# Mutating a minibinder against an RsbRD N-terminal domain protein

Our target was the RsbT co-antagonist protein RsbRD N-terminal domain-containing protein from Nitrospirota, or possibly one domain of it: MANEKLSALVEANIESLTELWIQAVRSDVRIDSDAALSRLELRDHVPAIIEEICELLRADETPSPTNTLEGRVKVYLRFQQGYRGRELAREVSLLRTKMLDFLADRCANPLMNVDLKAYYPAARIINLYMDEVLINAISAYSEAA

Our starting design was a minibinder of 63 residues: SMSYQGMFDMLKRDFPGIRSMATEAEIAEFNRLAAEFERTKSRKAVTELLDYVLILLVKYLGQ

Structure prediction before any mutation:
Amino acid sequence: MANEKLSALVEANIESLTELWIQAVRSDVRIDSDAALSRLELRDHVPAIIEEICELLRADETPSPTNTLEGRVKVYLRFQQGYRGRELAREVSLLRTKMLDFLADRCANPLMNVDLKAYYPAARIINLYMDEVLINAISAYSEAA
Amino acid sequence: SMSYQGMFDMLKRDFPGIRSMATEAEIAEFNRLAAEFERTKSRKAVTELLDYVLILLVKYLGQ
């Protein structure tokens, strides 16, 4: 399956993707609450989120509340860490962007031997995963109010 | 990555911090969802408990 090739490429690069994301978060002026977090606290569930996305890519499975559990744990932990909803949304947006840019780069590189047609199905799964995380956060904040 | 049991243990550890503020109905629902996880050890059950505890934490400790 084309998704298996992309999933393997993402999985082999979990630590570099996580590092790029950490640098993006630390540099984003719209996020303030990360200043109180150690690097380990900031990094926390992001590698597990990427691995869960890789599992969904391999299975060609649409994200849902029950298969996006690592993302839901991230929402839980960030609330405990004092994040505002807009800051959490920025962290999610940055991760979405880093992963989509990674996929686009690999699909456009002929040396990677990846079919460009694989990009959209993989990008769709990534986008729907990030949407499930955002829906969870919005739902929790709305129901508590 | 945290196991389902690890997630459950975290939720059980965090719930006492809001128990004194929670209604009897909310405490009963927490206990029901916790018992369902203990019975099934399922992803679905821990997901439902996680979502519920988050709602309560936001309600009672939210900004």

Let's begin with the site, which was mostly helical. Binder helices 1 and 3 met around the target's Y76, with the target's L69, V73, F79, A140 and A144 providing more nonpolar surface. Among the polar links, binder D14 hydrogen-bonded to target Y76 and Q80, binder D51 formed a salt bridge with target R72, and binder R43 reached a target loop at T66.

Nothing here was measured in a lab: the structures and the effect of each mutation were all computed. Each candidate was built on the best design so far, which I'll call the template, and compared with it.

## L to Q at position 11

The short version for L to Q at position 11: likely much worse binding. In binder helix 1, L11 had rested against the target's Y76. Glutamine still touched that ring, while binder V53 lost contact with it. Presumably a polar amide was poorly suited to this nonpolar packing. The starting design remained the template.

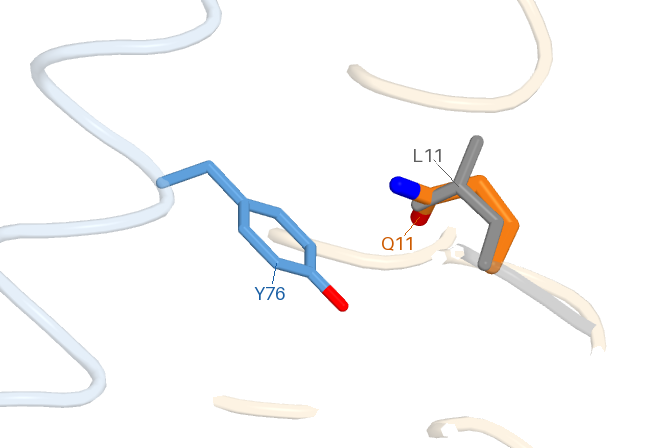
L to Q at position 11 beside target Y76, with the old side chain gray, the new one orange and target residues blue. These views use one predicted model apiece and draw its polar contacts as dashes; the text follows the consensus of the predictions, so the two can differ.

## L to V at position 11

For L to V at position 11, the predicted outcome was a gain of affinity. Valine also met the target's Y76, and binder V53 again lost its contact, so that loss could hardly explain the glutamine result. The comparison suggested a preference for a compact hydrophobic side chain. This candidate became the template.

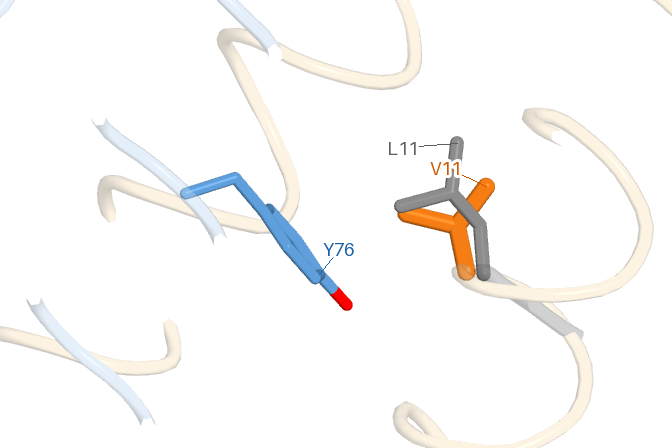
L to V at position 11, next to target Y76.

## L to V at position 61

The candidate with L to V at position 61 underperformed the template in predicted binding. L61, late in binder helix 3, had only grazed the target's F79, and valine made no consistent target contact. Binder V53 regained target Y76, but apparently that did not make up for the change. The template kept its leucine.

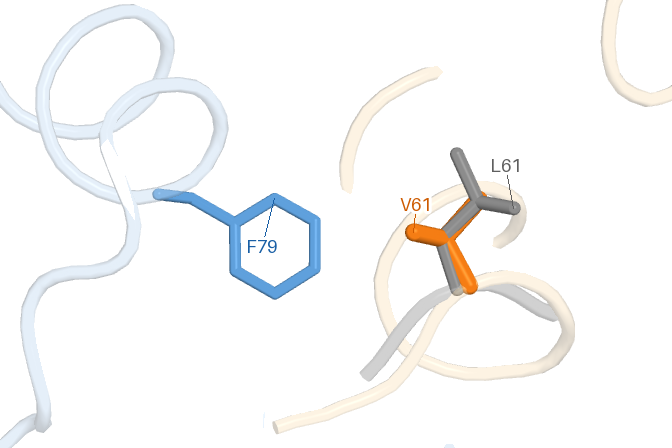
L to V at position 61, shown with target F79.

## L to F at position 54

Changing L to F at position 54 left the modelled binder about as sticky toward the target as before. From helix 3, phenylalanine kept leucine's contacts with target V75, Y76, F79 and A140 and added N136. Meanwhile, binder R43 lost its hydrogen bond to the target's T66 backbone. Gain and loss may have cancelled, and the mutation was not carried forward.

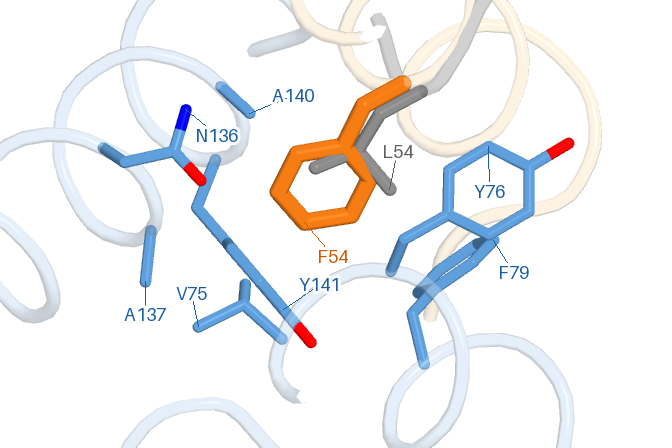
L to F at position 54 among target residues including V75, Y76, F79, N136 and A140.

## G to Y at position 62

In short, G to Y at position 62 likely made binding much worse. The glycine, in the loop after binder helix 3, had scarcely reached the target's F79, whereas tyrosine lay against it. That added contact did not explain the result; perhaps the end of the helix needed glycine's backbone freedom. Glycine stayed.

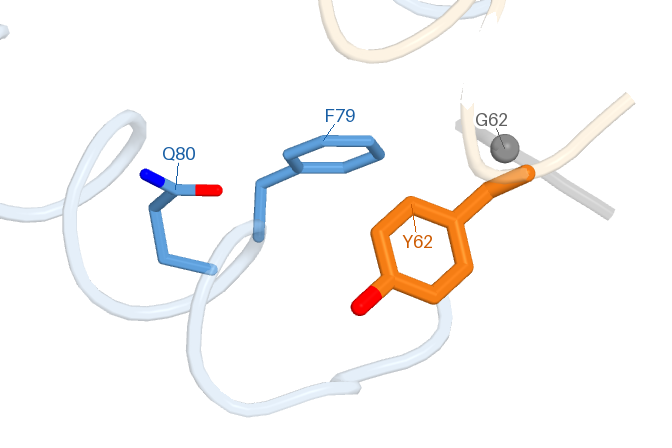
G to Y at position 62, with target F79 and Q80.

## L to W at position 61

Next came L to W at position 61, and the predicted outcome was a loss of affinity. Tryptophan turned a glancing contact with target F79 into fuller packing, while binder V53 picked up target Y76 and binder L57 picked up target Q80. The contacts alone did not account for the loss. Leucine, having fared better than both a smaller and a larger replacement, was retained.

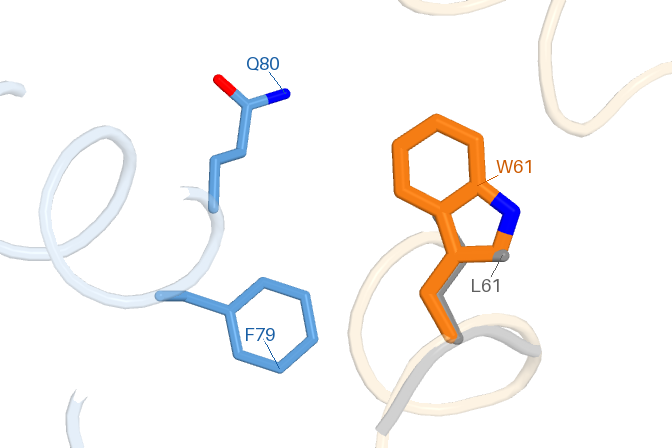
L to W at position 61, near target F79 and Q80.

## V to M at position 58

With V to M at position 58, computed binding fell far below the template's. V58, in binder helix 3, had sat against the target's F79 and A144. Methionine kept F79 but exchanged A144 for A140 and Y141. A long, flexible chain probably fitted this spot less well than a short, branched one, and the template was unchanged.

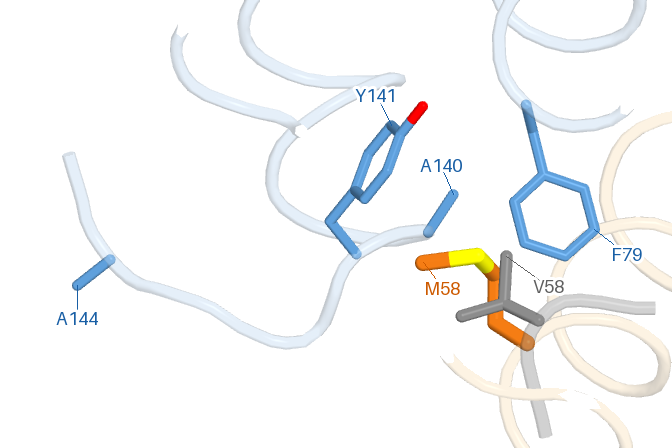
V to M at position 58 amid target F79, A140, Y141 and A144.

## D to E at position 14

Changing D to E at position 14 rendered the binder far less sticky in the prediction. From helix 1, D14 had hydrogen-bonded to target Y76 and Q80 while also leaning on Y76. The glutamate candidate could not be placed reliably, so its contacts were unknown. The charge was the same, which pointed to the extra methylene as the likely trouble. Aspartate stayed.

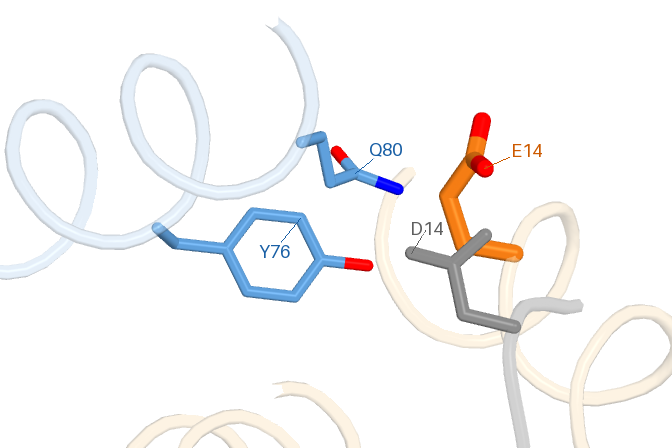
D to E at position 14, with target Y76 and Q80.

## M to R at position 2

The short version for M to R at position 2: likely worse binding. M2, in the binder's opening loop, had touched target H45. Arginine instead formed salt bridges with target E52 and E70, and hydrogen bonds disappeared from binder S1 to target E70 and from binder D51 to target N136. Charged groups must shed water to pair, so the bridges may not have repaid those losses. The candidate was dropped.

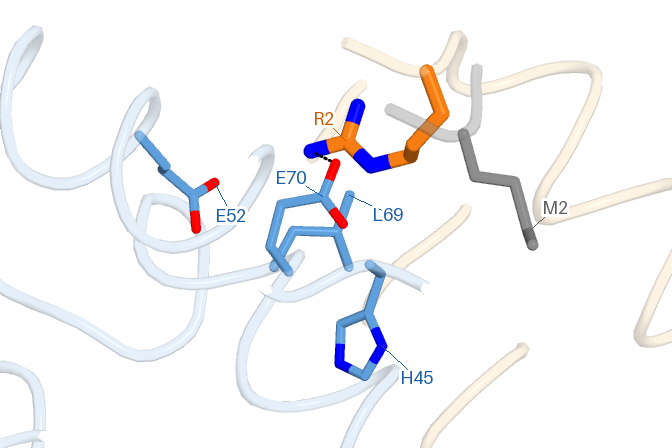
M to R at position 2, alongside target H45, E52, L69 and E70.

## T to S at position 47

For T to S at position 47, the prediction was a loss of affinity. In binder helix 3, threonine had nestled against target T66 and R72. Serine instead hydrogen-bonded to the backbone of target P65, and binder V53 regained target Y76. The packing allowed by threonine's methyl group was plausibly worth more, and T47 remained.

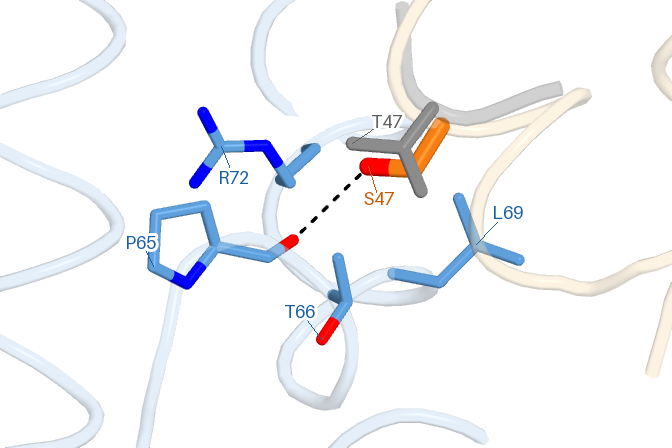
T to S at position 47, with target P65, T66, L69 and R72.

## R to L at position 43

The candidate with R to L at position 43 trailed the template by a wide margin in predicted binding. R43, in binder helix 3, had touched target T66 and hydrogen-bonded to its backbone. Leucine contacted target T66 and L69, but its side chain had no donor for that bond. Losing arginine's reach and polarity probably mattered, and the mutation was discarded.

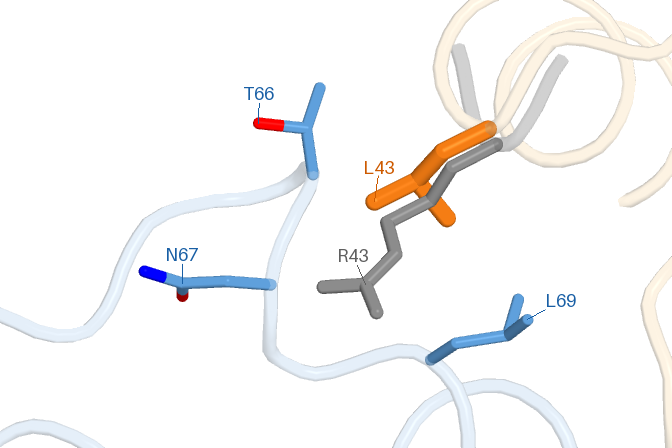
R to L at position 43, beside target T66, N67 and L69.

## V to Q at position 58

Swapping V to Q at position 58 made the modelled binder much less sticky. Where valine had met target F79 and A144, glutamine gave no trustworthy arrangement of the complex to inspect. Together with methionine, it suggested that longer side chains, polar or not, were unwelcome here. The template held.

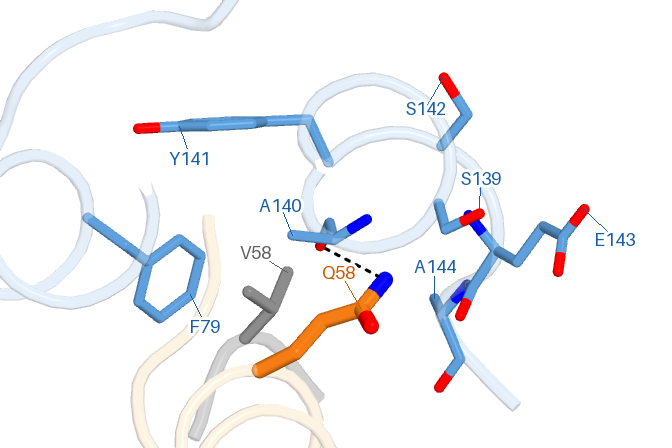
V to Q at position 58, with target F79 and the stretch from S139 to A144.

## M to Q at position 10

Put briefly, M to Q at position 10 likely gave far worse binding. M10, in binder helix 1, had lain against target Y76, which glutamine only brushed. Binder R43 gained a salt bridge to target E52 and a contact with target N67, yet hydrophobic cover for Y76 seemed to count for more. Methionine was kept.

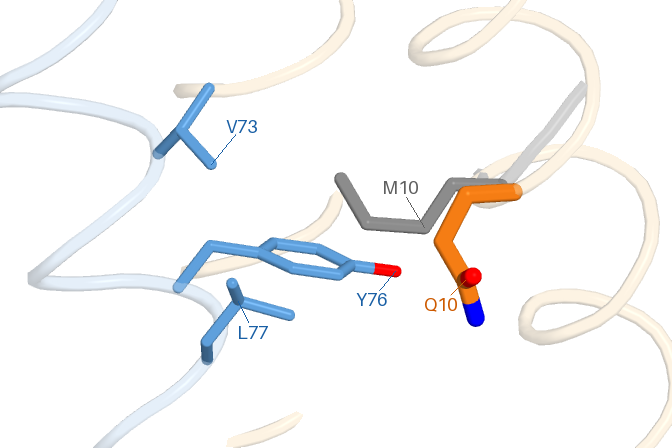
M to Q at position 10, near target V73, Y76 and L77.

## Y to K at position 4

For Y to K at position 4, the predicted outcome was a gain of affinity. Y4, in binder helix 1, had rested on target L69, while lysine had no lasting target contact. Elsewhere, binder M2 gained a backbone hydrogen bond to target E70, binder R43 met target L69, and binder T47 met target P65. Removing the bulky ring may have let these residues settle closer. This candidate, carrying K4 and V11, became the template.

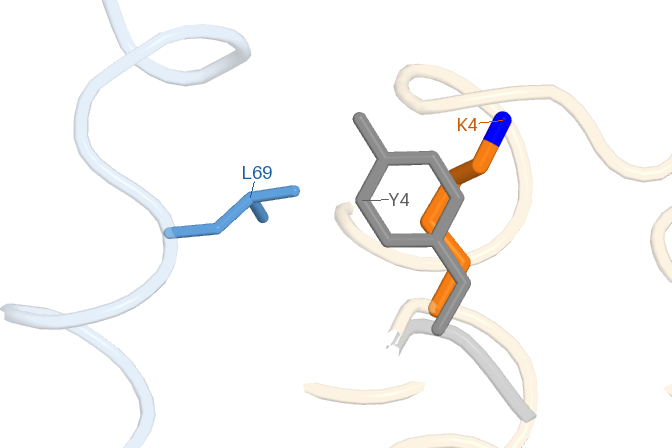
Y to K at position 4, shown with target L69.

## D to E at position 14, with K4 present

Repeated on the new template, D to E at position 14 greatly underperformed it in computed binding. Once again, a complex with hydrogen bonds to target Y76 and Q80 gave way to one too uncertain to interpret. The repeat supported the inference that side-chain length mattered here, and D14 stayed.

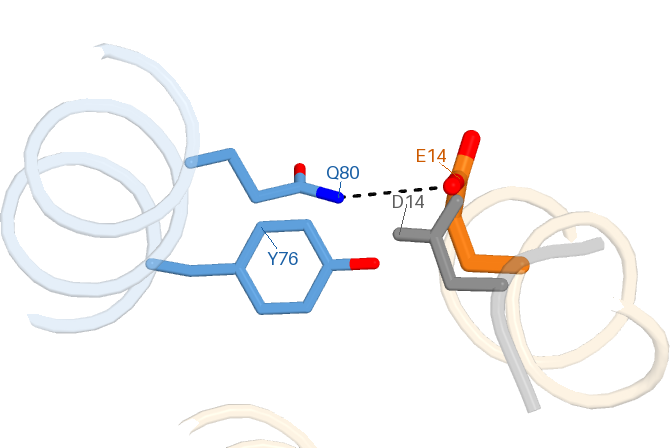
D to E at position 14 in this later candidate, with target Y76 and Q80.

## K to R at position 44

Changing K to R at position 44 was predicted to leave the binder about equally sticky. Both side chains, on binder helix 3, only skimmed target T66. Exchanging one positive residue for another at the rim presumably altered little, and the template kept lysine.

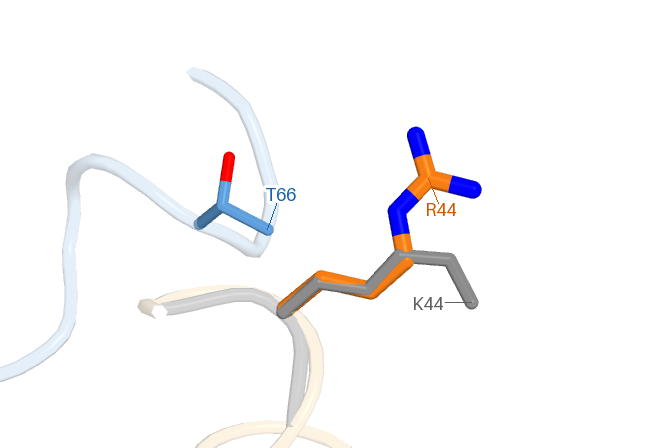
K to R at position 44, next to target T66.

## M to I at position 7

The short version for M to I at position 7: likely better binding. From binder helix 1, isoleucine met target L69 and V73 just as methionine had, and binder V46 lost its contact with L69. The contacts offered no clear reason for the gain, though a stiffer side chain may have given up less freedom on binding. The mutation was kept.

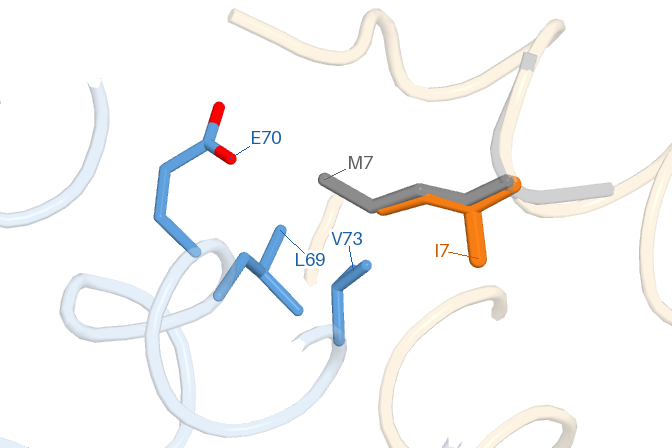
M to I at position 7, with target L69, E70 and V73.

## The design with K4, I7 and V11

That candidate was the best overall. It combined L to V at position 11, Y to K at position 4 and M to I at position 7, and its predicted binding was far better than the starting design's, with a confidently modelled interface.

Its sequence was: SMSKQGIFDMVKRDFPGIRSMATEAEIAEFNRLAAEFERTKSRKAVTELLDYVLILLVKYLGQ

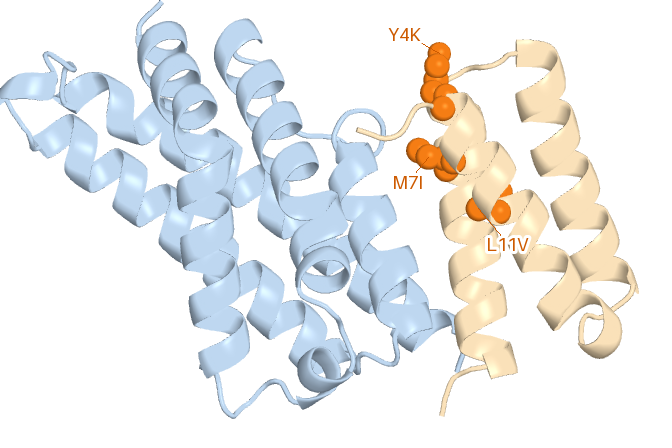
The whole final complex, with the target pale blue, the binder pale orange and the mutated side chains K4, I7 and V11 as orange spheres.

So what did this target want from a binder? The predictions favored surrounding target Y76 with nonpolar side chains: binder M10 and V11 from helix 1, and L50, V53, L54 and L57 from helix 3. They also favored the short aspartate at binder position 14, bonded to target Y76 and Q80. Against target L69 and V73 they preferred isoleucine at position 7, with lysine rather than tyrosine nearby at 4. Around target F79 they favored a small valine at 58, leucine at 61 and glycine at 62, while position 54 accepted leucine or phenylalanine.

Toward the edges, the predictions favored binder R43 and T47 by the target's P65 and T66, and binder M2 against target H45. The salt bridge from binder D51 to target R72 was also in the final design, though no mutation tested it directly.

The things to avoid, by these predictions, were glutamine at binder positions 10, 11 and 58, extra length at 14 and 58, and large aromatic rings at 61 and 62. New contacts alone were a poor guide: every mutation carried forward put in a side chain of similar or smaller bulk.